User: Here are a target and a nanobody designed against it.

Target, a bacterial thioredoxin: MSEEQMLILDDENFYNKTRSGLILVDFYADWCGPCKMLAPVLEAAAARLGSKATIAKLDIDASHKIAGSFQVTSVPTMILFKDGKEVNRLVGLRDEEAIVNFVLAAQ

Starting nanobody: EVQLVESGGGLVQAGGSLRLFCAASGFTLGNYIAAWLRQAPGKRREWVALIFTSGNTHYADSVKDRFTISRDNAKNTVSLQMNSLKPEDTAIYFCARVFDSSRTLWGQGTQVTVSS

Here is the predicted structure of the unmutated complex.
């Protein structure tokens, strides 16, 4: 997994890292099979999005405060933030094209 | 009665090929993301291939360019063509209908054994 394309978020850095720009946050867990299937899809989506948006990841088991405050009850859940505000979300595994279109629609 | 049933497993020599089939009953598999996973003895279950409703596919690095997942909506099936098989491909192979951590349906599995 490319470290350059995936920002890691947690309870301590979440608000600082998401306060500006267009950021898609993948809420995941290590025990989650569909989350693992999503990883290569997100890498491909990040490559297509380039500088237009950031894809980040948040481990719900390590960051209970943020996951709870956004009411994430199943994984994967991808929440899109624009300038610090949630503007939309996707629950469950999605194809690269769906993710790219979802993010760009909020541009 | 909603289920997935795998078939086509067996014993094959290294370098050989095998095609697995997954038949769905009780639902239309073409409306869902389908995947193949495998579990070798003493190891965790790992995904190997997936196919989206669009027809787009993704593969684990370990099987890329050797395995091909395909969908036949008319037969309500998904298949896995496995070429250039290696002993490390030996595992029970499972078909799955995938959505998220709580909404995934599994088949019973079919054994693939690759002899050296």
């Amino acid at each position: 997994m490319s470290e350059e394309q995936m920002l890691i978020l947690d309870d301590e850095n979440f608000y600082n890292k998401t306060r500006s720009g267009l950021i898609l946050v993948d809420f995941y867990a290590d025990w989650c099979g569909p989350c693992k299937m999503l990883a290569p899809v997100l890498e491909a989506a990040a490559a297509r999005l380039g500088s237009k948006a950031t894809i980040a990841k948040l481990d719900i088991d390590a960051s209970h405060k943020i996951a709870g405050s956004f009411q994430v009850t199943s994984v994967p859940t991808m929440i899109l933030f624009k300038d610090g505000k949630e503007v939309n979300r996707l629950v469950g595994l999605r194809d690269e094209e769906a993710i790219v279109n979802f993010v760009l629609a909020a541009q | 009665e909603v289920q997935l049933v795998e078939s086509g497993g067996g014993l094959v020599q290294a370098g050989g090929s095998l095609r697995l089939f997954c038949a769905a009953s009780g639902f239309t598999l073409g409306n869902y993301i389908a995947a193949w996973l495998r579990q070798a003895p003493g190891k965790r279950r790992e995904w190997v291939a997936l196919i989206f409703t669009s027809g787009n596919t993704h593969y684990a690095d370990s099987v890329k360019d050797r395995f091909t997942i395909s969908r036949d909506n008319a037969k309500n099936t998904v298949s896995l063509q496995m070429n250039s098989l290696k002993p490390e491909d030996t595992a029970i192979y499972f078909c799955a209908r995938v959505f998220d951590s709580s909404r995934t349906l599994w088949g019973q599995g079919t054994q693939v054994t690759v002899s050296s």

Where does the nanobody sit?

Model: It covers a largely nonpolar patch of the target: Trp31 and Cys32, the helical stretch from Pro34 to Val41, the Ser74 to Pro76 loop, and Val91 through Glu96. Both chains are numbered sequentially, without an antibody numbering scheme. Every structure and outcome here is computed by a prediction model, and nothing is measured in a lab. Each candidate is compared with the template, the best design so far.

User: What does T104I do in CDR3?

Model: That candidate comes out behind in the prediction. The binder's Thr104 only grazes the target's Pro34, while the more hydrophobic Ile rests against it, and binder Ser101 picks up target Cys32. These added contacts don't explain the decline.

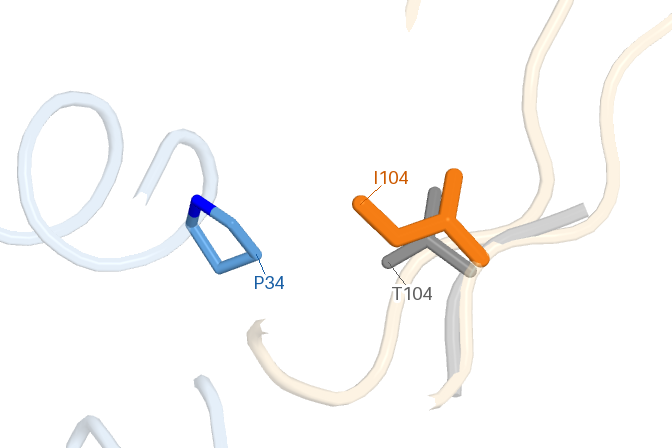
T104I beside target Pro34, with the old side chain gray, the new one orange and target residues blue. Here and below, any dashes link polar atoms that lie close in one sampled model; only those that persist from model to model count as bonds in the text.

User: How about I33V in CDR1 with S101K in CDR3?

Model: The pair is predicted to bind more weakly. Binder Val33 still meets target Leu93. Lys101 keeps the main-chain hydrogen bond to target Val75, but loses the serine's additional bond there and trades target Trp31 for Cys32. A long, charged side chain may suit this spot poorly, though either edit could be responsible.

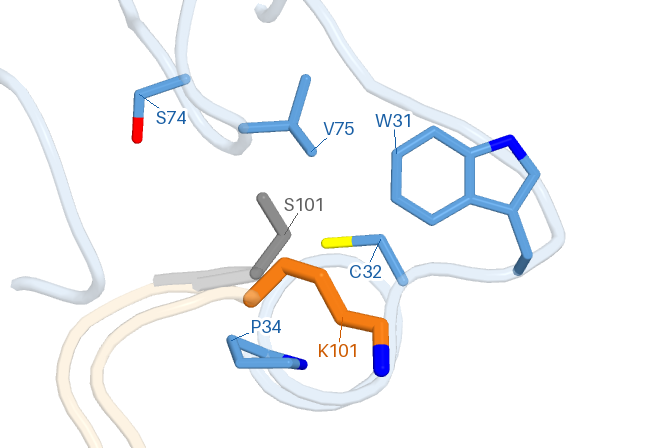
S101K near target Trp31, Cys32 and Val75.

User: And V98W with D100P, both in CDR3?

Model: This candidate scores far below the template, and the model finds no reliable placement for it. Binder Val98 normally nestles among target Pro34, Met37 and Leu93, and binder Asp100 hydrogen-bonds to target Ser74. Tryptophan may be too bulky, or proline may distort the loop.

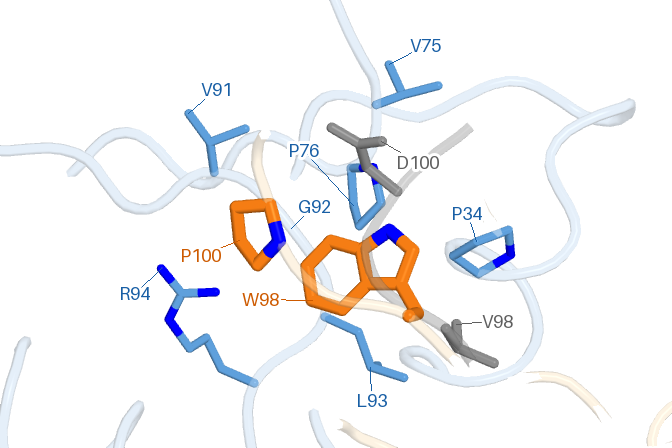
V98W and D100P laid onto the template's pose, near target Pro34, Val75 and Leu93.

User: What if I33V is paired with F99R in CDR3?

Model: Expect a much weaker binder, with no dependable modelled complex. In the template, binder Ile33 touches target Leu93, while binder Phe99 lies over target Val91 and Gly92 and forms a main-chain hydrogen bond with Leu93. Putting a charge on that nonpolar surface is a plausible cause, but the arginine isn't tested alone.

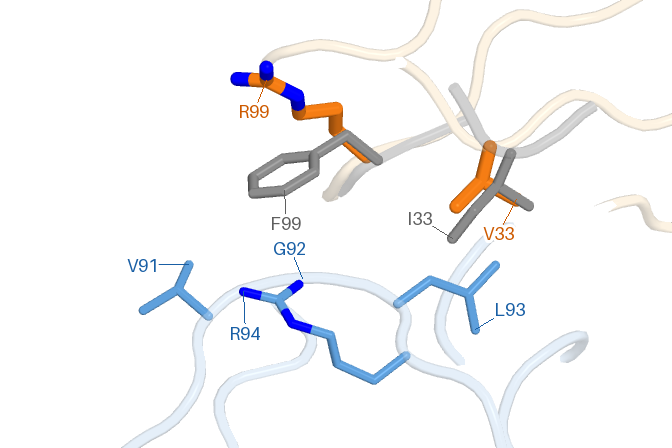
F99R and I33V near target Val91, Gly92 and Leu93.

User: What happens with S101A and R103N in CDR3?

Model: They come out ahead in the prediction, and this candidate becomes the template. Binder Ala101 gives up target Trp31 and the serine's additional bond, but touches target Cys32 and keeps the main-chain bond to Val75. Binder Arg103 only skims target Ser74 and Val91, and Asn103 makes no lasting contact. A small nonpolar residue may fit well beside the cysteine, or removing the arginine may help.

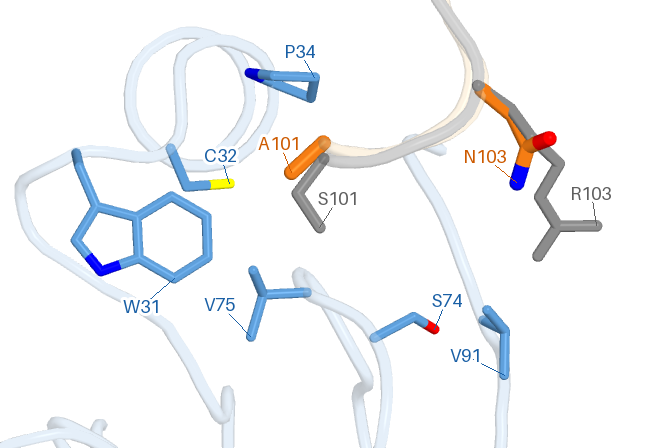
S101A and R103N near target Cys32, Ser74, Val75 and Val91.

User: How do A35S, L50I, F99V and A101D fare, spread over all three CDRs?

Model: Together they are predicted to bind far more weakly. Binder Ser35 and Ile50 still touch target Met37. Val99 keeps its main-chain bond but no longer covers target Val91 and Gly92. Asp101 leaves target Cys32 for Trp31, Ser74 and Val75, adding a hydrogen bond to the last, and binder Trp47 loses target Lys36. The missing ring or a partly buried charge could account for the drop.

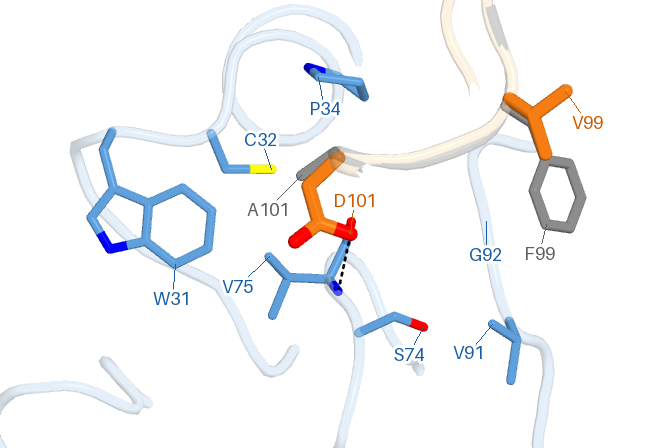
A101D and F99V near target Trp31, Val75, Val91 and Gly92.

User: What about F52N and S54K in CDR2, plus F99Q and D100S?

Model: The candidate falls far behind in the prediction, with no trustworthy arrangement. In the template, binder Phe52 spans target Val41, Leu93, Arg94 and Asp95, binder Ser54 hydrogen-bonds to Asp95, and binder Asp100 now makes only glancing contacts. Swapping both Phe52 and Phe99 for polar amides probably removes too much hydrophobic surface.

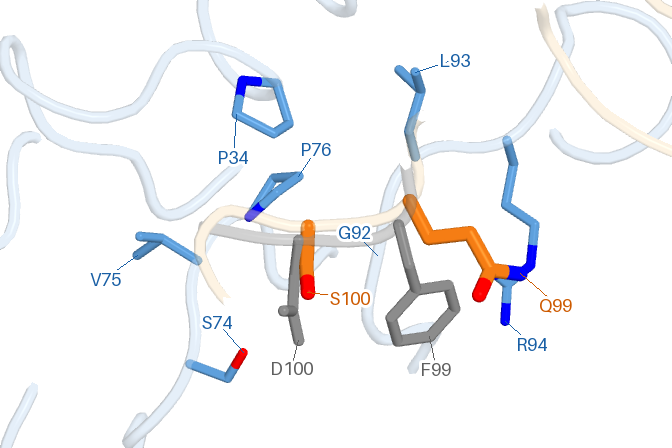
F99Q and D100S near target Ser74, Gly92 and Leu93.

User: And I33L, F52L, V98T and A101V?

Model: That set scores far below the template and fails to dock convincingly. The binder's Ile33, Phe52 and Val98 all converge on target Leu93, and its Ala101 sits against target Cys32. The replacements are chemically mild, so exact shape may matter here, though no single edit can be blamed.

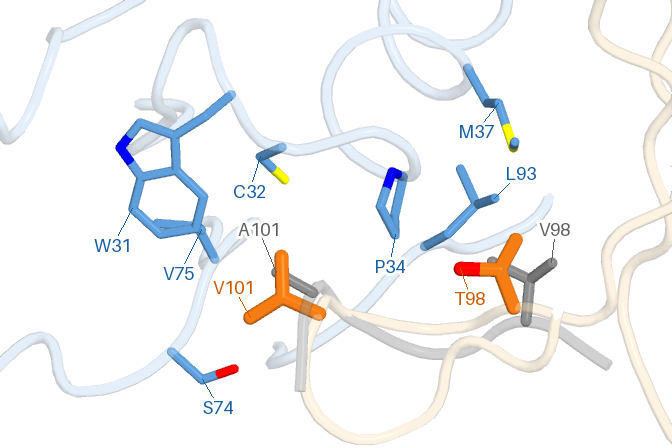
A101V and V98T near target Cys32, Met37 and Leu93.

User: What do L50Q, F52I, F99P and D100E do?

Model: They give what is expected to be a much weaker binder, whose position is uncertain. Glutamine puts a polar group where binder Leu50 meets target Met37, and both contacting phenylalanines disappear. Proline also lacks a backbone NH, which could disrupt the bond from binder position 99 to target Leu93. Glu100 lengthens a side chain that has little contact.

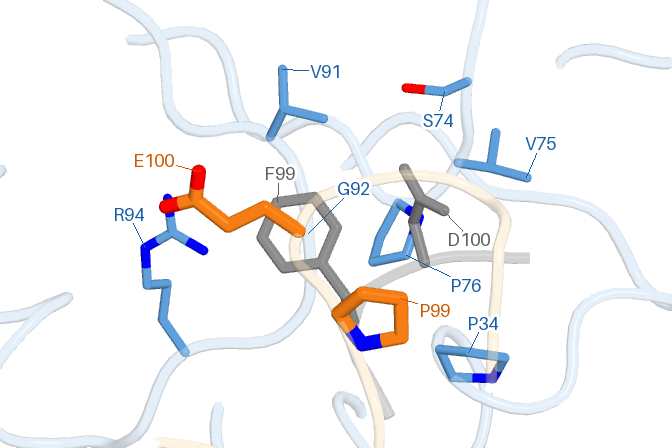
D100E and F99P laid onto the template's pose, near target Ser74, Val91 and Gly92.

User: How about F52Y with S54N?

Model: These are predicted to bind much more weakly, and the model cannot settle on a complex. Tyrosine adds a hydroxyl to the binder ring lying between target Val41 and Leu93, where there may be no room for it. Asparagine enlarges the binder's hydrogen-bond partner for target Asp95, which could also contribute.

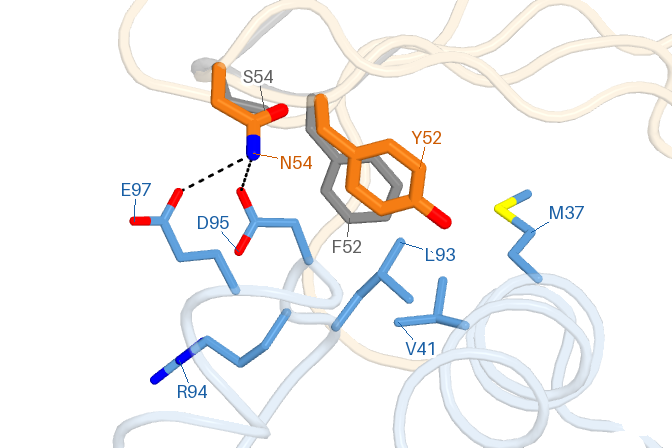
F52Y and S54N near target Val41, Leu93, Arg94 and Asp95.

User: And L50K with S54M?

Model: The pair lands far behind in the prediction, without a credible binding position. Lysine brings a charge to the binder's nonpolar contact with target Met37, and methionine cannot replace the serine's hydrogen bond to target Asp95. Either could be costly.

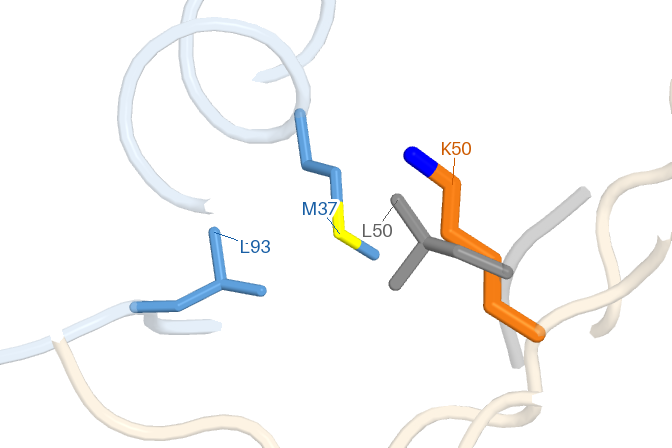
L50K near target Met37 and Leu93.

User: What does G30S do in CDR1?

Model: It scores about level with the template, which stays as it is. Neither glycine nor serine at binder position 30 keeps any contact with the target, consistent with the lack of effect.

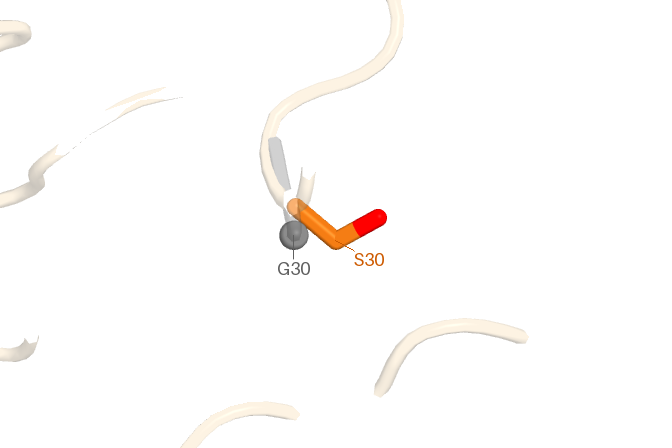
G30S, with no target residue close enough to be drawn.

User: What about A35W with F52Q?

Model: A far weaker binder is expected, and no reliable complex emerges. The binder's small Ala35 sits directly against target Met37, so tryptophan probably crowds it. Glutamine meanwhile removes the binder ring that reaches target Val41 and Leu93.

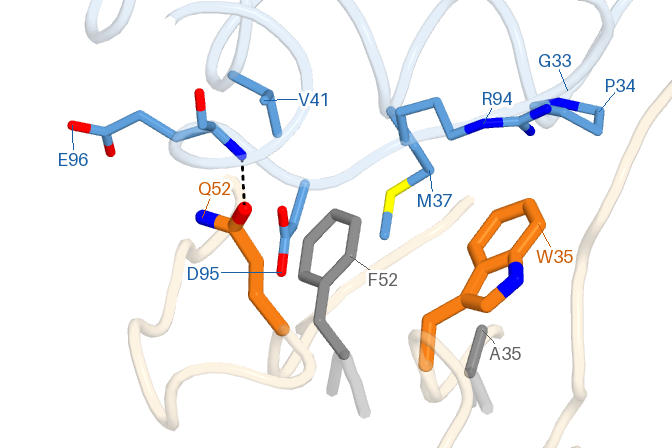
A35W and F52Q near target Pro34, Met37, Val41 and Asp95.

User: And F99L by itself?

Model: It is predicted to bind more weakly. Binder Leu99 retains the main-chain bond to target Leu93 but loses the contacts with Val91 and Gly92. A flat ring probably covers the backbone exposed at a glycine better than a branched side chain does.

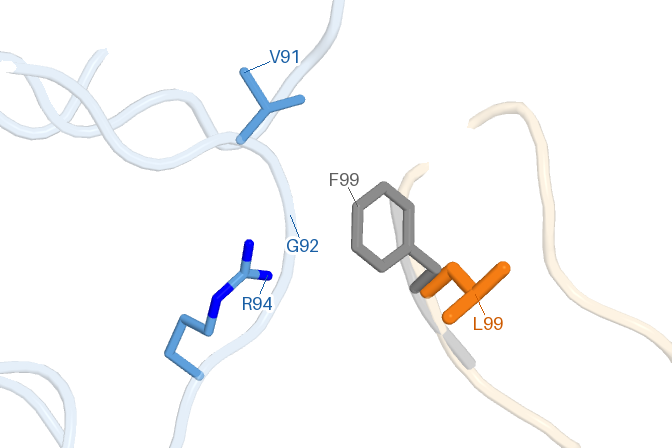
F99L near target Val91, Gly92 and Arg94.

User: What does H58Y do in CDR2?

Model: This candidate scores above the template and replaces it. Like the histidine, binder Tyr58 lies against target Pro40 and Val41, and it adds a hydrogen bond to target Glu96. The larger ring, the new bond or both may explain the gain, which comes even though binder Val98 loses target Pro34 and Leu93.

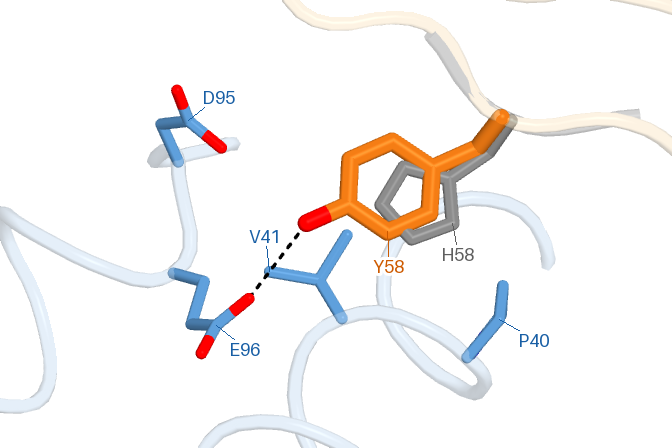
H58Y near target Pro40, Val41 and Glu96.

User: How do S54N and F99W fare together?

Model: They come out behind in the prediction. Binder Asn54 still hydrogen-bonds to target Asp95, and Trp99 keeps the phenylalanine's contacts while adding target Arg94. Binder Asn56 loses its close fit against Asp95, but the contacts offer no clear explanation. Since Asn54 allows a defined complex here, F52Y looks the likelier culprit in their earlier pairing.

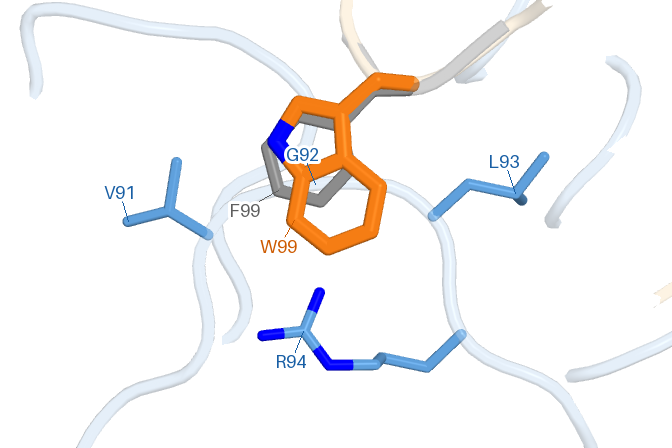
F99W near target Val91, Gly92, Leu93 and Arg94.

User: What about Y58F with D100A?

Model: That is expected to be a weaker binder. Binder Phe58 still touches target Pro40 and Val41 but has no hydroxyl for Glu96. Ala100, like the aspartate, only brushes target residues such as Ser74 and Pro76. The lost bond may matter, though the alanine could also alter the loop.

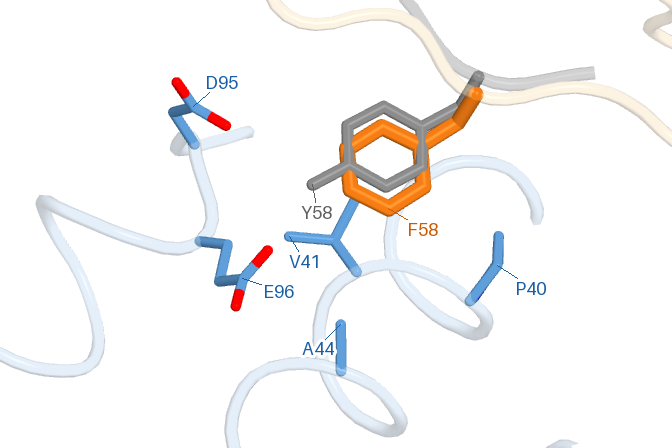
Y58F near target Pro40, Val41 and Glu96.

User: And N31D, N56S, S102A and T104I, across the three CDRs?

Model: This candidate is predicted to bind more tightly and becomes the template. Binder positions 31 and 102 stay clear of the target before and after. Ser56 gives up the asparagine's hydrogen bond to target Asp95 and only grazes it, while Ile104 settles against target Pro34. Binder Val98 regains target Leu93, binder Leu50 loses it, and binder Tyr58 loses its bond to target Glu96. The contacts don't single out a cause, and T104I alone scored below the starting design, so the credit belongs to the combination.

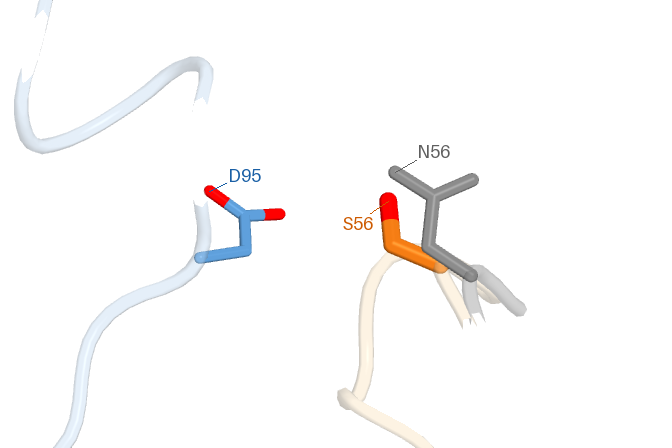
N56S beside target Asp95.

User: What happens with I33T and F99L?

Model: The prediction is roughly a tie, so the template is unchanged. Binder Thr33 has only faint contact with target Leu93, and Leu99 again loses target Val91 and Gly92 while keeping its main-chain bond. Binder Ala101 loses a contact with target Trp31, but binder Tyr58 recovers target Glu96 and binder Val98 recovers target Pro34. Those gains may offset the losses, so the cost of F99L seems to depend on its surroundings.

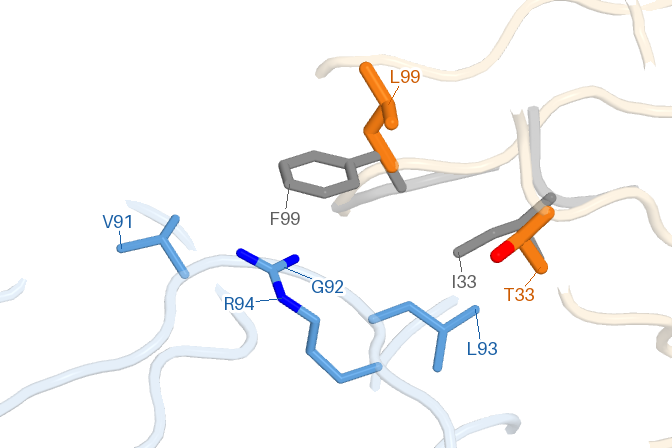
F99L and I33T near target Val91, Gly92 and Leu93.

User: Which design is best overall?

Model: It is the one carrying N31D, N56S, H58Y, S101A, S102A, R103N and T104I. It scores far above the start, and its interface is modelled with confidence.

Final nanobody: EVQLVESGGGLVQAGGSLRLFCAASGFTLGDYIAAWLRQAPGKRREWVALIFTSGSTYYADSVKDRFTISRDNAKNTVSLQMNSLKPEDTAIYFCARVFDAANILWGQGTQVTVSS

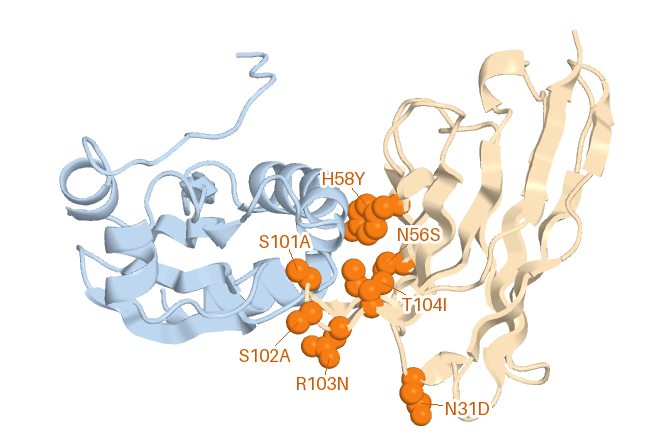
The final complex, with the target pale blue, the binder pale orange and side chains that differ from the start as orange spheres.

User: So what does this target want from a binder?

Model: The predictions favor a close nonpolar fit around the target's Met37 and Leu93. Met37 is enclosed by the binder's small Ala35, aliphatic Leu50 and Val98, and framework Leu37 and Trp47. Leu93 meets binder Ile33, Phe52 and Val98. Every candidate replacing Phe52 falls far behind, though each carries other edits too.

In the binder's CDR3, the predictions favor keeping the main-chain bonds from position 99 to target Leu93 and from 101 to target Val75. Phenylalanine is the safest choice at 99, with leucine tolerated in one combination, and small alanine is favored at 101.

At the edge, they favor binder Ser54 bonding to target Asp95, and binder Tyr58 over target Pro40 and Val41, although its bond to Glu96 comes and goes. They argue against charges at binder positions 50, 99 and 101 and bulk at 35 and 98, all inferred from combined edits. An extra contact alone is no guarantee, as binder Ile104 against target Pro34 comes out ahead only alongside other changes.